The target is the antitoxin Xre/MbcA/ParS-like toxin-binding domain-containing protein.

Target sequence: MDLSQNEKLTLVKYALIILDGWGASNLQTEAILAVSPEQHARLKVTPAPVSIGPPTLERVHLVVEIDGFLRSTFESSHFINNFINVRSHSANLNGYAPIEHIERGDLTALKLLKQYVSEMAQNAEHERDQ

Starting minibinder sequence: FWSAFSEFKSSDDGGNKEERKEILKTIIKILRILIPNVSDMIDELEDADDADSEEGQAKMEVLKQARKLFKKLLKKARKKLKKI

Backbone model:
């Protein structure tokens, strides 16, 4: 499905709201979404035209997916924020917080986090059905 | 899954029908969670002291547009699931 330019812009701005809720800094947000500081500033202040390229849109989709799986798994923003920001020694996180894995804009790390939270959401659904 | 959802418009791929059904079901599940959560965020923002600020109004507009988009995508995902 092809999204309109306005729909793409809406998703990017929604991803900014997600990242702000996670506590991401401006630098972390710019790296995660692969947007310049100039693009980031334009996104905050007006519906001024901003060109959104395919790499940024892919990252936005991953952030929205992660948010959806987390909300499927956890009952409150408090638990979501604990998951995102608290270091874990699980095999998937290796002593780092989820935000630390993605904060420098590594696309592979973002994809791996999405896969991990997807599996977490599936396991939570399984336990609920037992 | 968003890219899989986009690519799904060439619907005559008979190879992995069950995988495509599961992707659509996951998309529908996520959208059904996101839509009421966005509504809650809108309600919370409307009650905030800074609801009338420029930043508050801009955030409100984004949330309303996102909810509209998610509802549109939910309808499309359900329609595509029925065709499989």
């Amino acid at each position: 499905m092809d999204l309109s330019q306005n729909e793409k812009l809406t998703l990017v701005k929604y991803a900014l709201i997600i990242l702000d809720g996670w506590g991401a800094s401006n630098l972390q947000t710019e790296a995660i979404l692969a947007v310049s500081p100039e693009q980031h500033a334009r996104l905050k202040v007006t519906p001024a035209p901003v060109s959104i390229g395919p790499p940024t849109l892919e990252r936005v989709h991953l952030v929205v997916e992660i948010d959806g799986f987390l909300r499927s798994t956890f009952e409150s923003s408090h638990f979501i924020n604990n998951f995102i920001n608290v270091r874990s020694h699980s095999a998937n996180l290796n002593g780092y917080a989820p935000i630390e894995h993605i904060e420098r804009g590594d696309l592979t790390a973002l994809k791996l986090l999405k896969q991990y939270v997807s599996e977490m959401a599936q396991n939570a659904e399984h336990e609920r059905d037992q | 899954f968003w890219s899989a959802f986009s690519e799904f418009k060439s619907s005559d791929d008979g190879g992995n029908k069950e995988e495509r059904k599961e992707i659509l079901k996951t998309i529908i599940k996520i959208l059904r969670i996101l839509i009421p959560n966005v509504s809650d965020m809108i309600d919370e923002l409307e009650d905030a002291d800074d609801a009338d600020s420029e930043e508050g109004q801009a955030k409100m507009e984004v949330l309303k547009q996102a909810r509209k988009l998610f509802k549109k995508l939910l309808k499309k995902a359900r329609k595509k699931l029925k065709k499989i």

Every structure and outcome here is a computed prediction, and none rests on a binding measurement.

## Mutant 1: A66L

The binder's A66, in helix 3, rests against target Y14, so what happens when it becomes leucine? The mutant is far inferior to the starting design by the score. L66 reaches target T10 and L11 as well as Y14, but binder I30 and I33 lose contact with target F69 and S72. The extra bulk may shift how this particular binder sits.

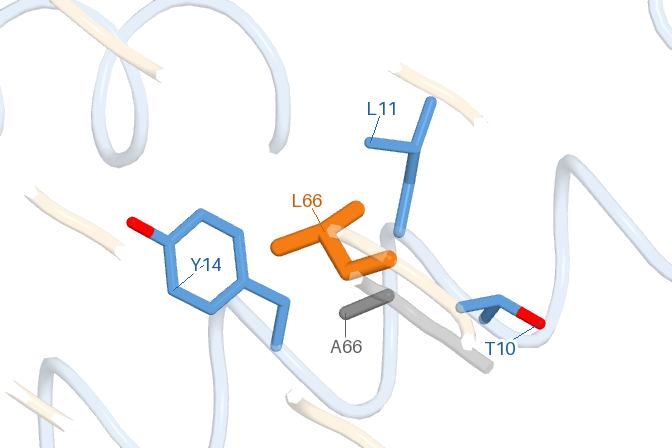
A66L beside target T10, L11 and Y14, with the old side chain gray, the new one orange and target residues blue. Only one of the repeated predictions is pictured each time, with dashes for its possible hydrogen bonds; some don't hold up in repeat predictions, and the text doesn't count them.

## Mutant 2: N37A

What comes of N37A, given that this helix 2 asparagine touches and hydrogen-bonds to target R71? By the score the mutant is superior, and it becomes the running best. A37 still touches R71 without the hydrogen bond, while binder M41 gains target Y14 and I18. Alanine favors helices and takes little room, which may let helix 2 settle against this hydrophobic patch.

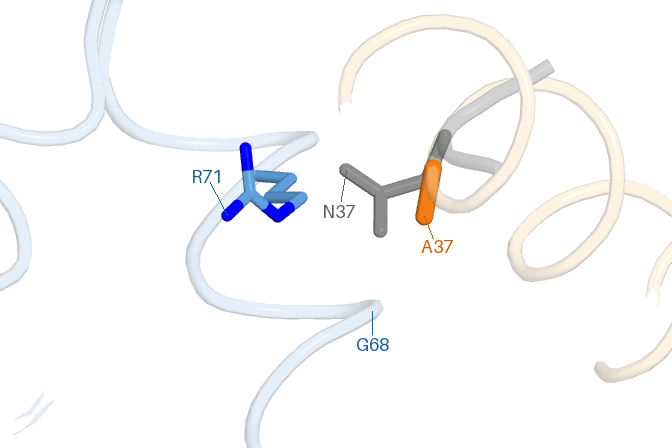
N37A near target G68 and R71, with the old binder laid onto the new pose.

## Mutant 3: A66L/L69F/A77S

In binder helix 3, A66 touches target Y14, L69 meets E7 and L11, and A77 grazes M1; how does A66L/L69F/A77S fare? It is far inferior by the score. L66 adds target T10 and L11, F69 trades L11 for L3, and S77 makes no lasting contact. Two enlarged side chains a turn apart may crowd the interface, though their effects cannot be separated.

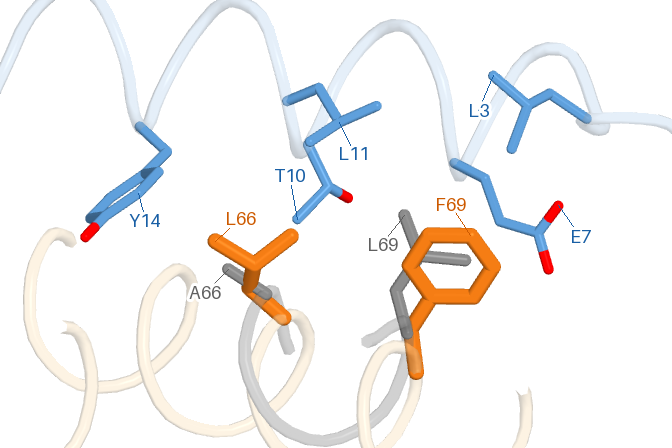
L69F and A66L with target L3, E7, T10, L11 and Y14.

## Mutant 4: L34P/L63D/A66M

What does L34P/L63D/A66M do, where binder L34 touches target V64, L63 covers Y14 and I17, and A66 meets Y14? The score puts it far below the running best. P34 loses steady contact, D63 retains only Y14, and M66 spreads across T10, L11 and Y14. Proline could disrupt helix 2, and aspartate brings charge to a hydrophobic surface, but neither is tested alone.

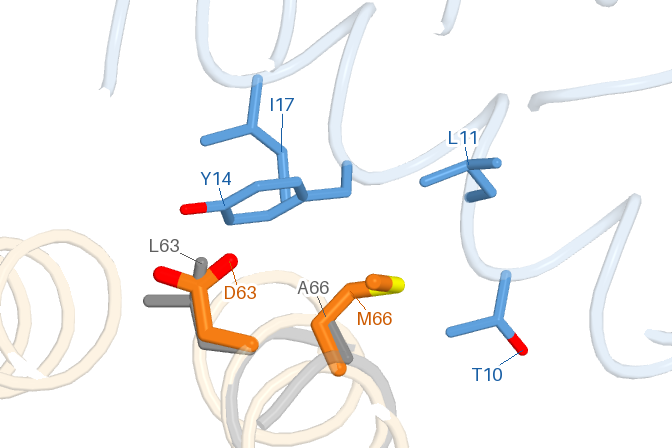
A66M and L63D with target T10, L11, Y14 and I17.

## Mutant 5: I30L

Binder I30, in helix 2, lies against target E65, so does I30L make a difference? The score is about the same, and isoleucine stays. L30 keeps E65 and adds target F69, suggesting that either hydrophobic shape serves here.

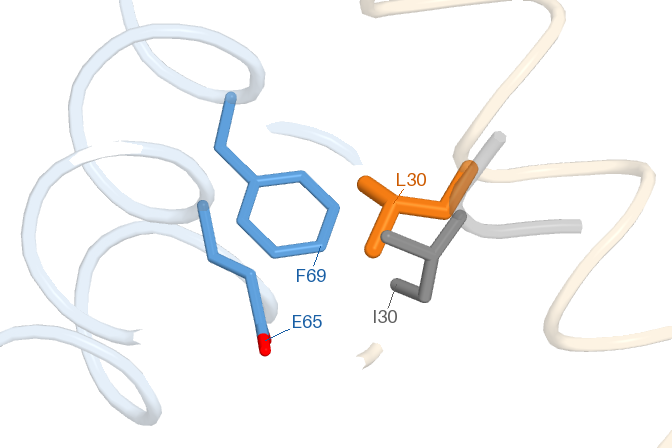
I30L beside target E65 and F69.

## Mutant 6: E44M

Binder E44, in helix 2, forms a salt bridge with target R71 and a hydrogen bond with S77; what follows from E44M? The mutant is level with the running best and is not kept. M44 has no stable target contact, so those polar links appear dispensable, perhaps because water competes for them.

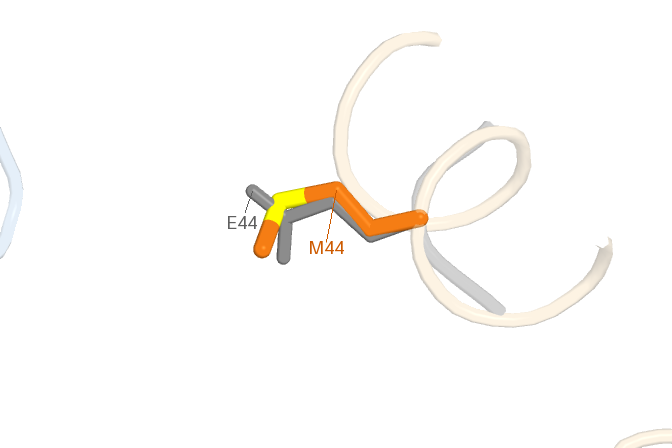
E44M, with the old binder laid onto the new pose and no target residue close enough to draw.

## Mutant 7: E44D/L63S/L69I

With binder E44 engaging target R71 and S77, L63 covering Y14 and I17, and L69 touching E7 and L11, how does E44D/L63S/L69I compare? It is superior by the score, and all three substitutions join N37A in the running best. D44 keeps the salt bridge, S63 touches only Y14, and I69 adds T10. Binder M41 and L45 now reach target I17, possibly using room freed at position 63, although no single substitution can be credited.

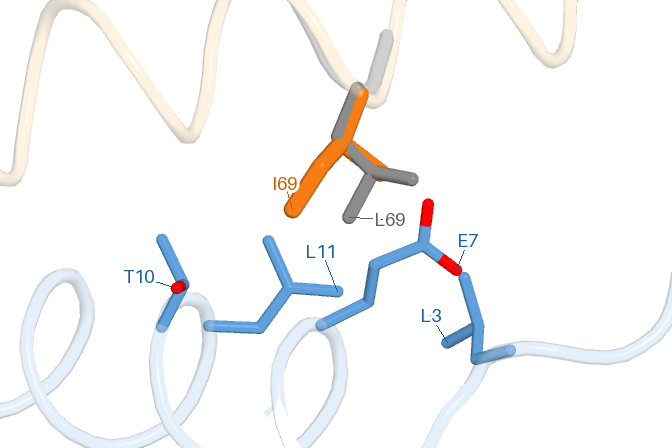
L69I among target L3, E7, T10 and L11.

## Mutant 8: W2G

What happens when W2G removes the binder's helix 1 tryptophan, which leans on target H61 and E65? The score hardly moves, and tryptophan stays. G2 only brushes those residues, but binder F1 gains contact with H61 and a backbone hydrogen bond to E65, which may compensate.

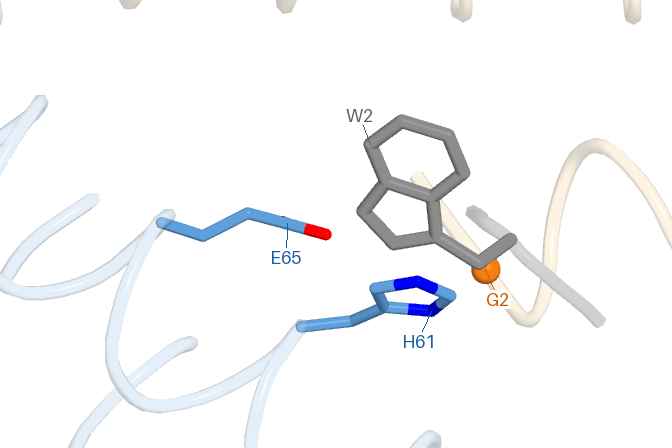
W2G near target H61 and E65.

## Mutant 9: F1L/L34F/A66L

Binder F1, at the chain's tip, touches target E65, L34 touches V64, and A66 touches Y14; where does F1L/L34F/A66L land? It roughly ties with the running best, which stands. L1 makes a backbone hydrogen bond to E65, F34 meets target E65, G68 and F69, and L66 adds L11. Binder I30, I33 and I69 each lose a contact, so gains and losses may cancel.

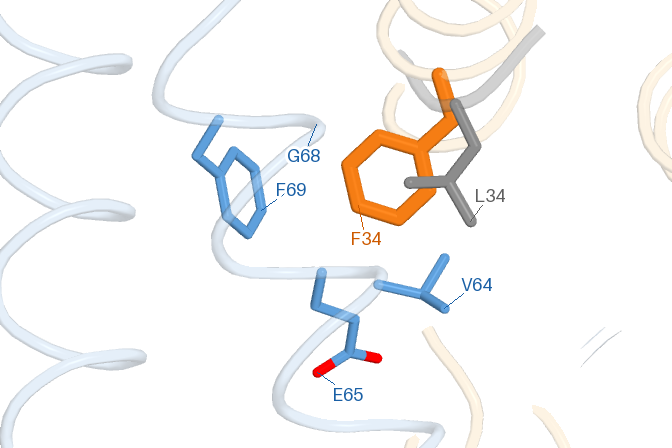
L34F with target V64, E65, G68 and F69.

## Mutant 10: A66L

Binder A66 still rests on target Y14, so what does A66L alone do in the present design? This time the score is essentially unchanged, and alanine is retained. L66 again spans target T10, L11 and Y14, while binder I69 loses L11. The substitutions adopted since mutant 1 evidently make leucine tolerable, though the contacts do not show how.

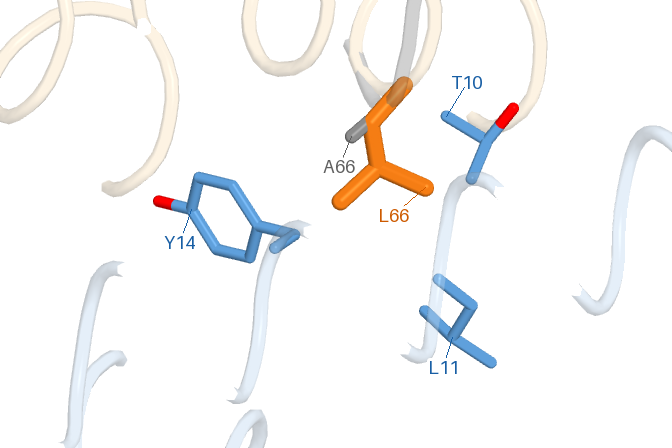
A66L against target T10, L11 and Y14.

## Mutant 11: V62I

In helix 3, binder V62 touches target K13, Y14 and I17; what is the effect of V62I? The mutant is neither superior nor inferior by the score, and valine remains. I62 meets the same three residues, so its extra carbon seems to add little.

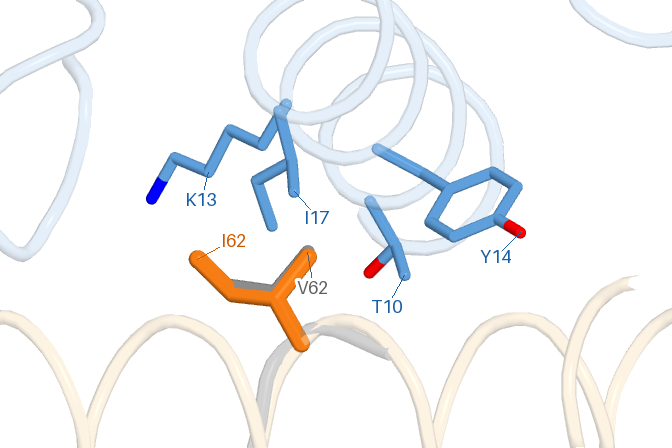
V62I beside target T10, K13, Y14 and I17.

## Mutant 12: K59L/F70A/A77M

How does K59L/F70A/A77M fare, when binder K59 touches target I17 and pairs with D20, F70 contacts L11 and V64, and A77 skims M1? By the score it is far inferior. No reliable binding arrangement is predicted, so new contacts cannot be read. Removing both a salt bridge and an aromatic side chain that spans two target helices is a plausible cause, but the blame cannot be divided.

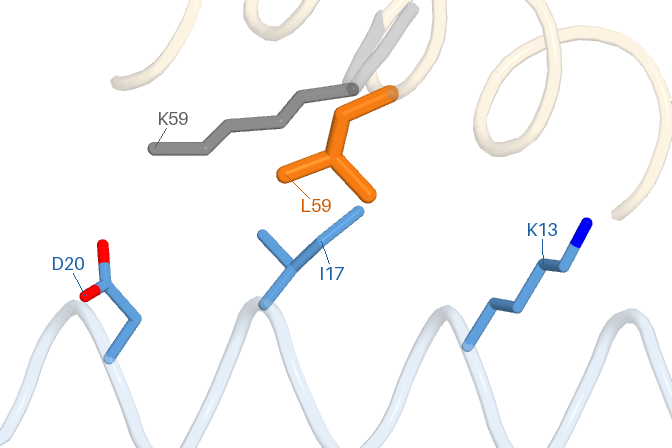
K59L near target K13, I17 and D20, with the mutant laid onto the earlier design's pose.

## Mutant 13: W2S/V62N/I69K

Binder W2 meets target H61 and E65, V62 meets K13, Y14 and I17, and I69 meets E7, T10 and L11; what does W2S/V62N/I69K bring? The result is far inferior by the score. S2 hydrogen-bonds to H61 and N62 to the backbone of T10, but N62 loses Y14 and I17, K69 loses L11, and binder K72 loses its salt bridge to E7. Since glycine is tolerated at position 2, the polar replacements in helix 3 are the likelier cause.

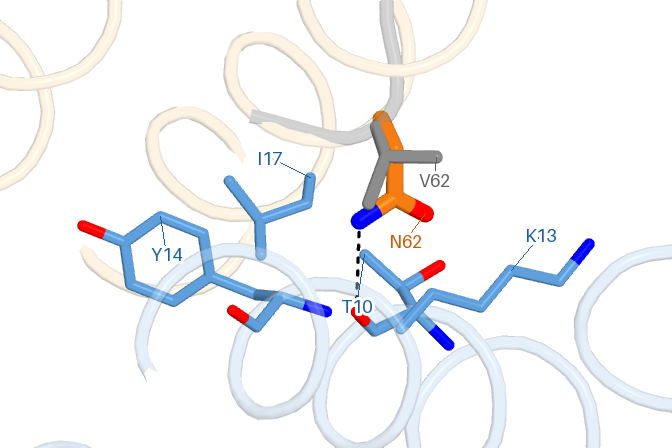
V62N with target T10, K13, Y14 and I17.

## Mutant 14: D40E

Binder D40, in helix 2, sits against target R71, so what does lengthening it with D40E do? The score stays much as it was, and aspartate is kept. E40 forms a salt bridge with R71, which may add little when binder D44 already supplies one.

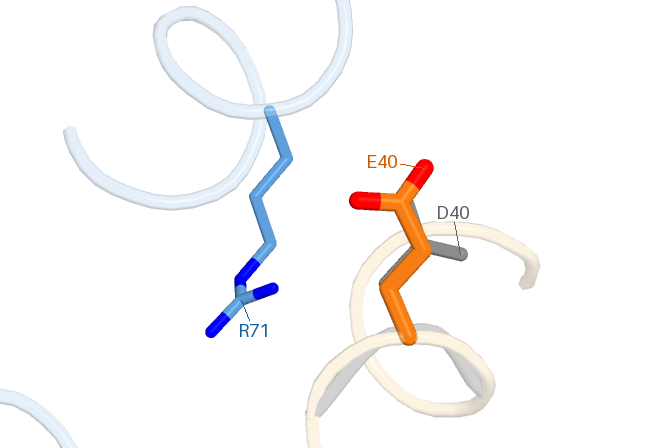
D40E beside target R71.

## Mutant 15: V62L

What about V62L, at the binder valine that touches target K13, Y14 and I17? The mutant scores on a par with the running best and is not adopted. L62 trades Y14 for T10 while keeping K13 and I17, suggesting that the site accepts several aliphatic shapes.

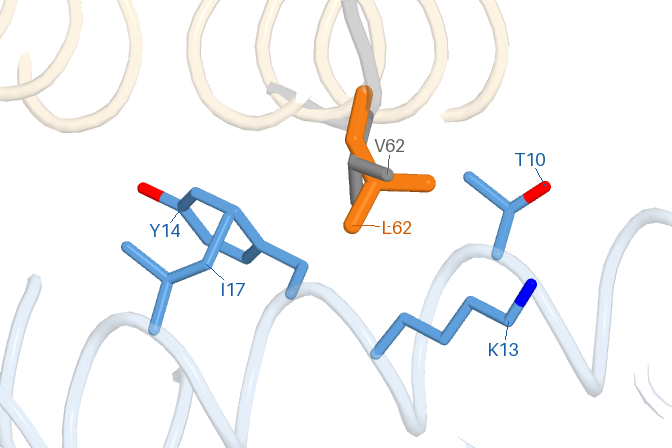
V62L among target T10, K13, Y14 and I17.

## Mutant 16: D44N

Binder D44 forms a salt bridge with target R71; what happens when D44N removes its charge? There is no clear change in the score, and aspartate stays. N44 makes only glancing contact with target R71 and S77, while binder D40 takes up the salt bridge, perhaps covering the loss.

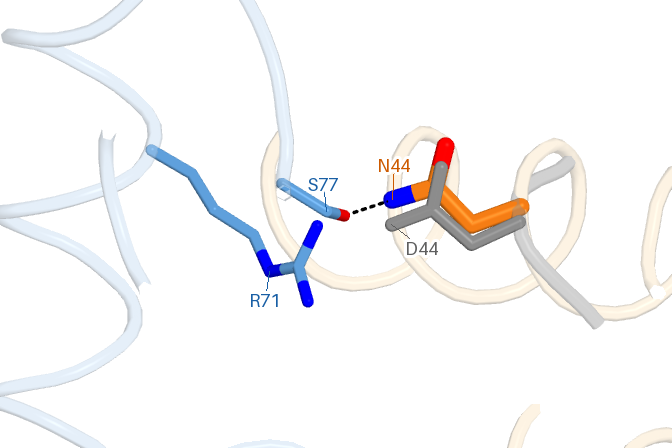
D44N near target R71 and S77.

## What the target wants

The best design overall is mutant 7, which carries N37A/E44D/L63S/L69I and has a confidently predicted interface.

Final sequence: FWSAFSEFKSSDDGGNKEERKEILKTIIKILRILIPAVSDMIDDLEDADDADSEEGQAKMEVSKQARKIFKKLLKKARKKLKKI

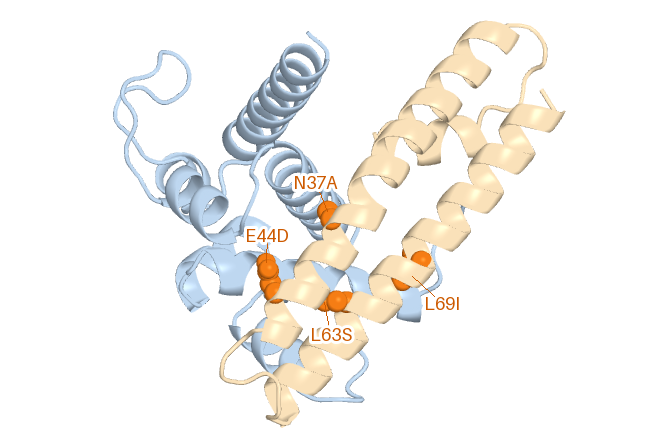
The final complex, with the target pale blue, the binder pale orange and side chains that differ from the start shown as orange spheres.

The predictions favor hydrophobic coverage of target L11, Y14, I17, I18 and V64, supplied by binder L34, V38, M41, L45, V62, A66, I69 and F70. Position 62 accepts valine, isoleucine or leucine. Small side chains appear to suit binder positions 37 and 63, although only alanine at 37 is tested alone. Alanine is also the safer choice at 66, where leucine is neutral or very costly depending on the rest of the binder.

Around this core, binder K9, D44, K59 and K72 pair with target D2, R71, D20 and E7, respectively. The charge at 44 is replaceable, as is the tryptophan at 2, and another salt bridge to R71 brings no predicted gain.

The warnings from combined substitutions apply to each set as a whole. The predictions disfavor making positions 62 and 69 polar, enlarging 66 and 69 together, removing both K59 and F70, and combining proline at 34 with aspartate at 63 and methionine at 66.